The target is an anti-sigma-B factor antagonist from Planctomycetota.

Target sequence: MLPSGMEIDINTGVATCKIDLPEVTHLEMQEMVDECMSLMRNDNIRNFVFDLEAVEFLASSCIGALVSFLQDIEHVKGKIAIANCKDNVSFLFKVTRLDSVFAIYDDVDDAIASF

Starting antibody Fv, numbered sequentially along each chain: VH: QVQLQQSDAELVKPGASVKISCKASGYDIIDSPFHWAKQKPEQGLEWIGYIYLLLGQIKYNEKFKGKATLTADKSSSTAYMQLNSLTSEDSAVYFCKRLPDDHWGQGTTLTVSS VL: DIQMTQSPASLSVSVGETVTITCRASENAYNFLAWYQQKQGKSPQLLVYATSNLADGVPSRFSGSGSGTQYSLKINSLQSEDFGSYYCQHSDKYGLTFGGGTRLEIK

Computed backbone of the complex, before any changes:
């Protein structure tokens, strides 16, 4: 069960993972990823959108959780999209070069349409 | 269009080393994990390990630690597997394989013969 | 490490028959289970991923099923081009494990 400020909405086989917190560290991201792993393992969900609209700071340690999730979901041909990044958050993906493996969209609707 | 081209068959003597290559075309080698597998004649597939340059990760099946060394070169878009201290048990076809799109190379036959 | 036990090791059947190949995992595989076809002298080709999803271009006579520790590949109305070897594979972020394989031969 996700703590307050984090929720997942499943529509047409796509999980939209909203993190409505201004600061996200490894602990918060890992809780979201654990729930996504459960959806993938138990409910056959393979396409995920992380909605980061509210996120003003994303700790670099969060990258490890997302990467670990990517490494599993690739084996079931799933995809992870990132949406609504603020500039400093999108810059984190760029400097780590993870913008080459996580598809980044301006909004959730564009991310959902990509699946 | 998108291909993994492996190096030619090798005939080598026991105790030598060999380096097998897997050249990727149509995509950037840095952004995907590259797996290697061994298949002896009339036998099944056995996983050796993977290299994932973007993540700085190399992982080996315990059976192949010390036997195999995985590297990759970004500029030539080529993954490599070096096999050391060769014996006849290393004679096999070796495959490279890329995720997530599950492309396989054509295989490289290694024959270790005295 | 998860181990995959595949059966049968070989099977001799006629065109038009229905074939079932099974894999048993030593622990819950959570549907991270794929099936490959390999023709003699060729690389493996993906048939099924995530237990039951057909890869692009795979005929609908192939189907996968299972959960937990038990998984199956079924081939309905077998065609002459279906003869060859078949392998199950479990995979996750820790690595890959192949089943021992099934050689499917013409009777």

All structures and binding changes here come from computational prediction, and none is measured.

The first candidate combines heavy-chain L55R with light-chain N53F and S91D. In the parent sequence, Leu55 rests against target Val67 and Gln71, Asn53 grazes target Arg46, and Ser91 hydrogen-bonds to target His75. For this variant, the predicted interface is far worse. No reliable pose emerges, so the cause is uncertain, though placing charges at two contact sites may be costly.

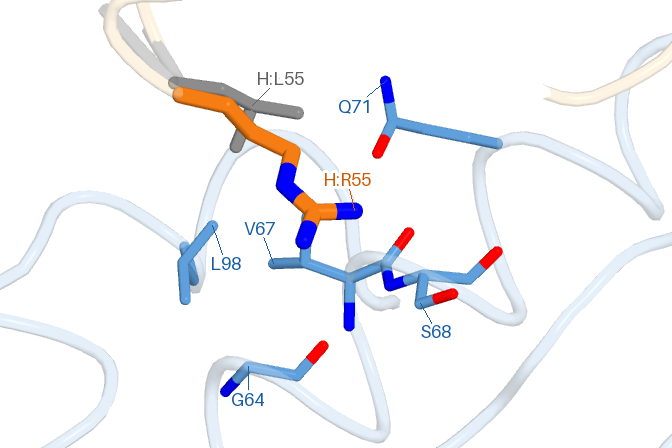
Heavy-chain L55R is overlaid on the parent pose near target Val67 and Gln71, with the old side chain gray, the new one orange and target residues blue. In every panel, a dashed line is a polar contact in that particular model; a bond that most other predictions lack is treated as absent in the text.

Next come heavy-chain Y52F and D102F with light-chain D92E. Tyr52 hydrogen-bonds to target Glu74, Asp102 lightly touches target Lys77, and Asp92 has a backbone hydrogen bond with target His75. Given these mutations, the candidate is expected to fall far short of the parent sequence. It cannot be placed confidently on the target. Phenylalanine lacks the hydroxyl that bonds to Glu74, but that loss cannot be separated from the other changes.

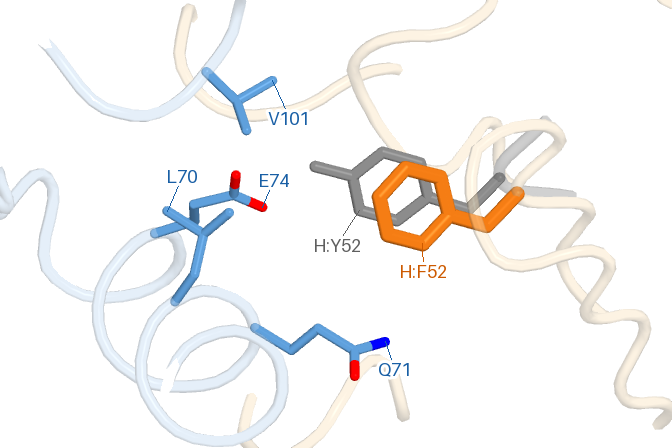
Heavy-chain Y52F is overlaid on the parent pose beside target Gln71 and Glu74.

Light-chain A50S and D92Y change the alanine lying against target Val76 and, again, the aspartate bonded to target His75. Predicted binding moves sharply downward, with no dependable pose to inspect. A hydroxyl beside valine or a bulky ring at position 92 could each be a poor fit.

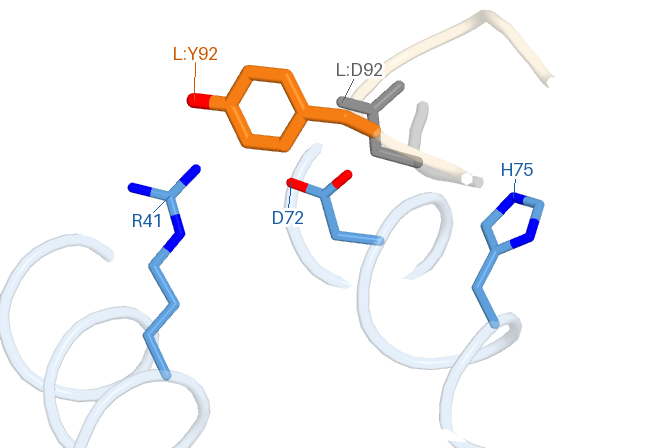
Light-chain D92Y is superimposed on the parent pose near target Arg41, Asp72 and His75.

Heavy-chain L54F and L55F enlarge two leucines, the first touching target Arg97, Leu98 and Val101, the second target Val67 and Gln71. The pair is expected to weaken binding greatly. Both rings keep those contacts, and Phe55 adds target Leu70. Despite some gains elsewhere, however, heavy-chain Asp28, Asp31 and Tyr50 lose their polar links to target Arg97, Ser100 and Gln71. The extra bulk may shift how the antibody sits.

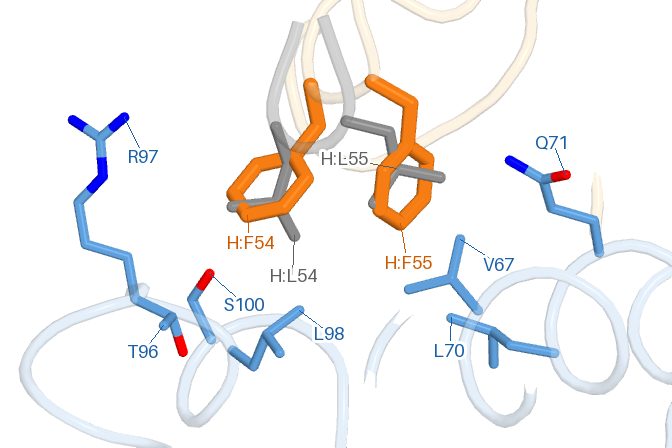
Heavy-chain L54F and L55F are shown with target Val67, Leu70, Arg97 and Leu98.

Another candidate carries heavy-chain P33Q and L99I plus light-chain A55D. Pro33 only brushes target Glu74, Leu99 sits against target His75, and Ala55 has no consistent partner. This variant's interface is predicted to bind better, and it becomes the parent sequence. Gln33 hydrogen-bonds to target Glu74, His75 and the backbone of Gln71, Ile99 contacts both Glu74 and His75, and Asp55 forms a salt bridge with target Lys77. Together these probably outweigh the polar bonds lost by heavy-chain Asp28, Asp31 and Tyr52.

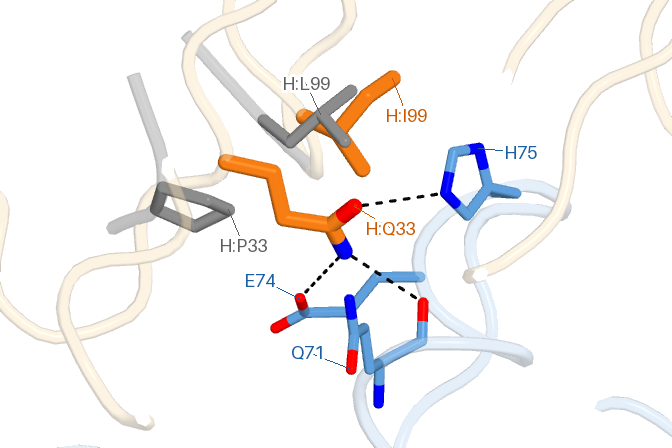
Heavy-chain P33Q and L99I appear with target Gln71, Glu74 and His75.

Heavy-chain I99T and light-chain F32E follow. Ile99 lies against target Glu74 and His75, while Phe32 covers target Met37, Met40, Asp72 and Val76. With both mutations, expected binding lands far below that of the parent sequence, and the pose is unresolved. Both remove hydrophobic surface, and glutamate seems ill suited to a greasy patch bordered by an aspartate.

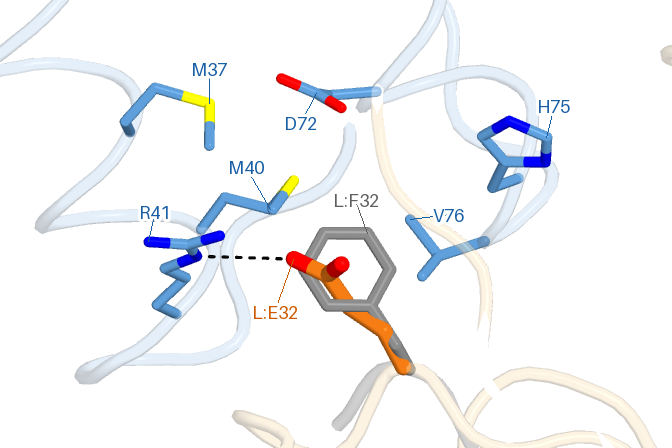
Light-chain F32E is shown among target Met37, Met40, Asp72 and Val76.

Heavy-chain P100F replaces a proline touching target Glu74, and light-chain F32Y adds a hydroxyl to the ring on the target's methionines. The predicted direction is steeply downward. Without a trustworthy pose, the explanation is tentative: losing proline may reshape CDR-H3, or the hydroxyl may suit its nonpolar surroundings poorly.

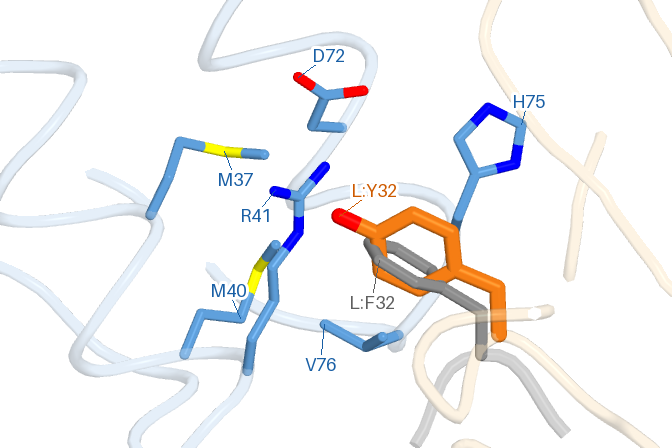
Light-chain F32Y is shown near target Met37, Met40 and Val76.

The next candidate joins heavy-chain L54P to light-chain Y49E and S91E. Leu54 contacts target Val67 and Leu98, Tyr49 lies along target Val76 and Lys77, and Ser91 bonds to target His75. These mutations are expected to weaken binding severely. No convincing pose is found, plausibly because two packing side chains disappear while proline constrains CDR-H2.

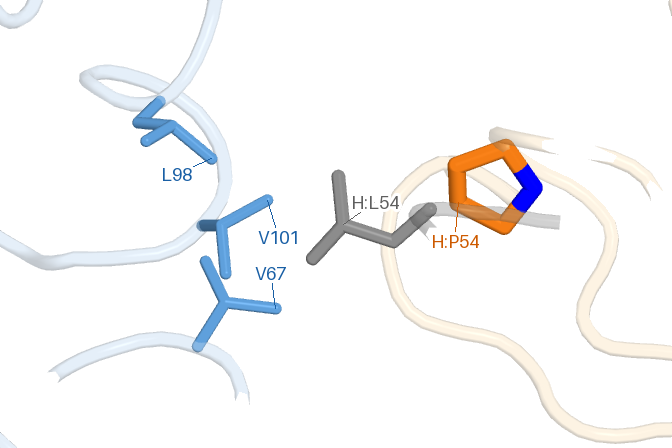
Heavy-chain L54P is laid onto the parent pose beside target Val67, Leu98 and Val101.

Heavy-chain D31N, L55M and P100Y come together. Asp31 touches target Val101 and sits near the like charge of target Glu74, Leu55 meets target Val67, and Pro100 meets Glu74. For this candidate, the modelled interface binds worse. The new residues keep the same packing partners and the repulsion goes, but heavy-chain Gln33 and Tyr50 lose hydrogen bonds to target Glu74 and Gln71. The replacements may disturb their neighbours while adding little themselves.

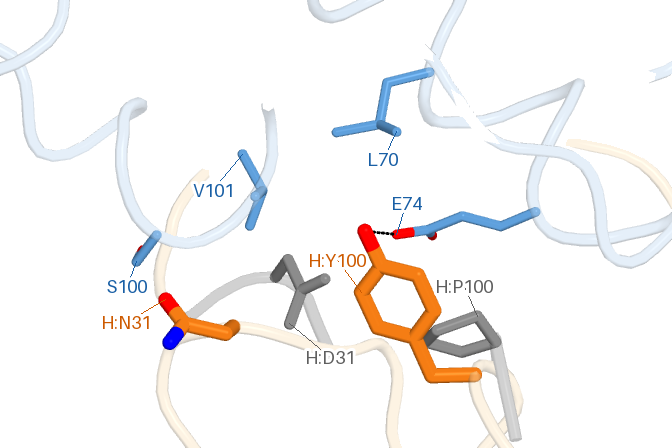
Heavy-chain D31N and P100Y appear with target Glu74, Ser100 and Val101.

Light-chain Y94N and G95I alter two CDR-L3 residues with no steady hold on the target. Given this pair, the candidate is expected to surpass the parent sequence, and both mutations are carried forward. Asn94 hydrogen-bonds to target His75, while Ile95 makes no lasting contact. In the heavy chain, Asp28 regains its salt bridge with target Arg97 and Asp31 no longer crowds target Glu74, although Tyr50 loses its bond to target Gln71. The new hydrogen bond, a change in loop shape, or both may be responsible.

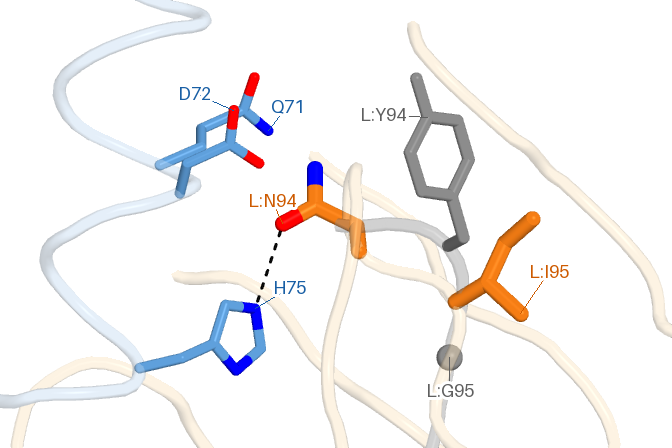
Light-chain Y94N and G95I are shown with target Gln71, Asp72 and His75.

Heavy-chain L55T and P100L are then paired with light-chain D55E. The old residues contact target Val67, Glu74 and Lys77, respectively. Predicted binding goes down. Glu55 preserves the salt bridge and Leu100 still meets Glu74, but Thr55 hardly reaches Val67. Heavy-chain Gln33 also loses its bond to target His75, among other polar losses, so thinner packing and a disturbed network are both plausible causes.

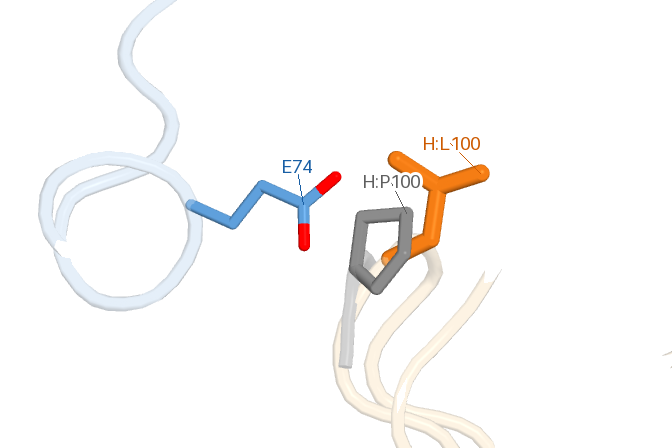
Heavy-chain P100L is shown beside target Glu74.

Light-chain N53Q, S91W and K93M make up the next candidate. Asn53 skims target Asn44 and Arg46, Ser91 touches target His75, and Lys93 has a backbone hydrogen bond with target Asp72 while lying near target Arg41. The set is expected to weaken binding substantially. Met93 keeps the backbone bond and Trp91 reaches target His75 and Val76, but Gln53 has no stable contact. Light-chain Phe32 loses target Met37 and heavy-chain Leu54 loses target Val67. As aspartate and glutamate also appear at position 91 in poor candidates, this site may prefer a small neutral residue.

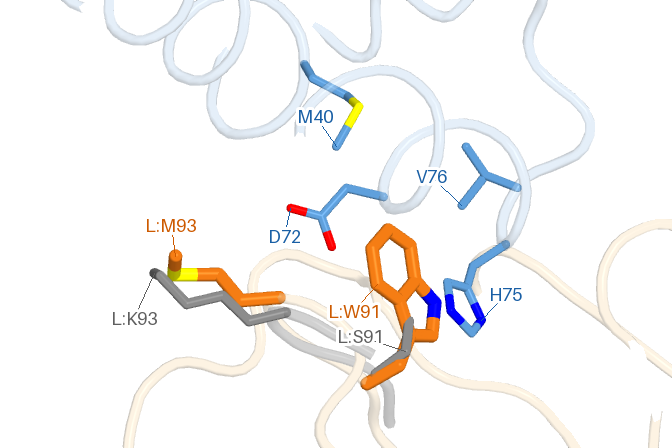
Light-chain S91W and K93M appear with target Met40, Asp72, His75 and Val76.

Heavy-chain D31H and I99V accompany light-chain D55R. Asp31 now just brushes target Ser100 and Val101, Ile99 contacts target Glu74 and His75, and Asp55 pairs with target Lys77. This variant's computed interface is worse. His31 gains a hydrogen bond to Glu74 and Val99 keeps both partners, but Arg55 does not engage the target. Reversing the charge opposite Lys77 is a likely contributor, as is the loss of the salt bridge from heavy-chain Asp28 to target Arg97.

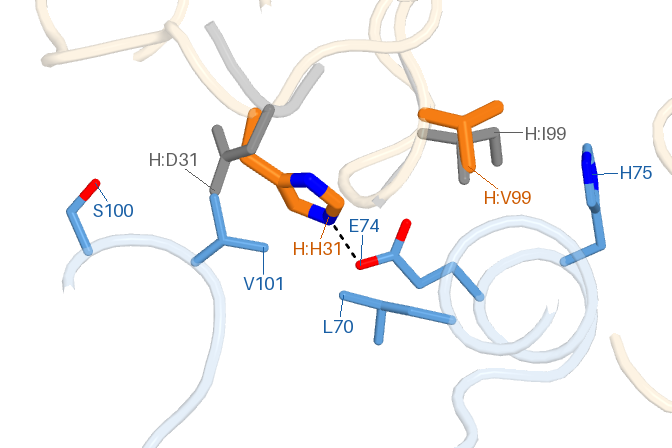
Heavy-chain D31H and I99V are shown with target Glu74, His75 and Val101.

Heavy-chain D28T and Q33T replace the aspartate paired with target Arg97 and the glutamine bonded to target His75 and the Gln71 backbone. Given these mutations, the candidate is expected to roughly equal the parent sequence, which stays in place. Thr28 makes no steady contact and Thr33 scarcely reaches Gln71. The contacts do not explain why so little changes, and the result cautions against treating either original residue as essential.

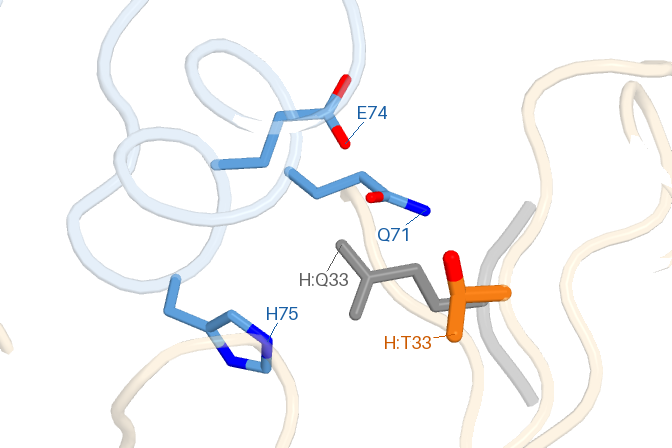
Heavy-chain Q33T is shown near target Gln71, Glu74 and His75.

Heavy-chain D31L and Y52R are combined with light-chain F32Y. Asp31 grazes target Ser100 and Val101, Tyr52 rests on target Val67 and Gln71, and Phe32 covers target Met37, Met40 and Val76. Predicted binding drops a long way. Arg52 hydrogen-bonds to target Ser68 and Gln71 and pairs with target Asp72, while Leu31 contacts Val101 and has a backbone bond with Gln71. However, Tyr32 trades Met37 for target Arg41, and heavy-chain Asp28, Gln33 and Leu54 each lose a contact. The added polar bonds apparently cannot make up for the disruption.

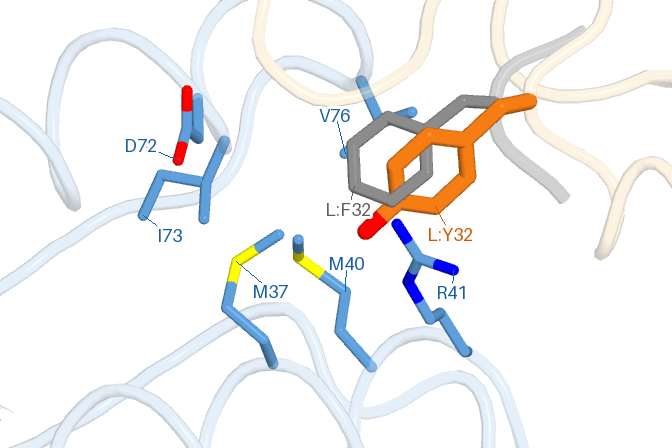
Light-chain F32Y appears with target Met37, Met40, Arg41 and Val76.

The best design overall carries heavy-chain P33Q and L99I with light-chain A55D, Y94N and G95I. It is predicted to bind far better than the starting antibody, with a confidently modelled interface.

Final sequence: VH: QVQLQQSDAELVKPGASVKISCKASGYDIIDSQFHWAKQKPEQGLEWIGYIYLLLGQIKYNEKFKGKATLTADKSSSTAYMQLNSLTSEDSAVYFCKRIPDDHWGQGTTLTVSS VL: DIQMTQSPASLSVSVGETVTITCRASENAYNFLAWYQQKQGKSPQLLVYATSNLDDGVPSRFSGSGSGTQYSLKINSLQSEDFGSYYCQHSDKNILTFGGGTRLEIK

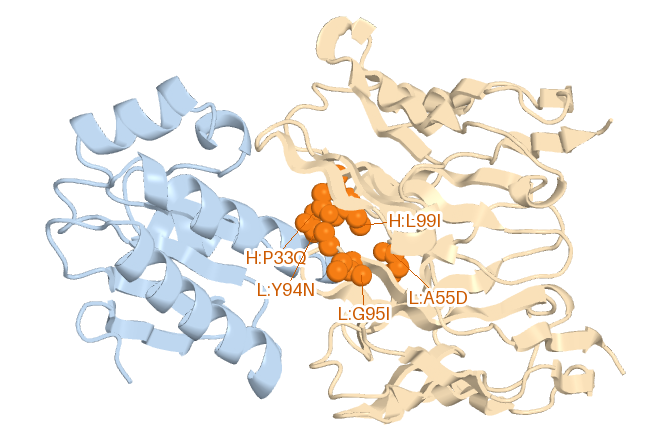
The whole final complex has the target in pale blue and the antibody in pale orange, with side chains that differ from the start as orange spheres.

The predictions favor a binder that surrounds the target stretch from Gln71 to Lys77, especially His75. That histidine takes hydrogen bonds from neutral amides at light-chain Asn94 and heavy-chain Gln33, though the latter appears replaceable. Heavy-chain His35 and Ile99 and the small light-chain Ser91 pack around it. Target Lys77 is best matched by an acidic residue at light-chain position 55, with light-chain Tyr49 alongside.

On either side, the predictions favor keeping the hydrophobic contacts: light-chain Phe32 on target Met37, Met40 and Val76, light-chain Ala50 on Val76, and heavy-chain Tyr52, Leu54 and Leu55 on target Val67. They disfavor candidates that put charges or extra hydroxyls on these patches, enlarge both leucines to rings, place bulk or charge at light-chain position 91, or replace heavy-chain Pro100. Because every candidate changes several residues, these preferences are inferred from combinations.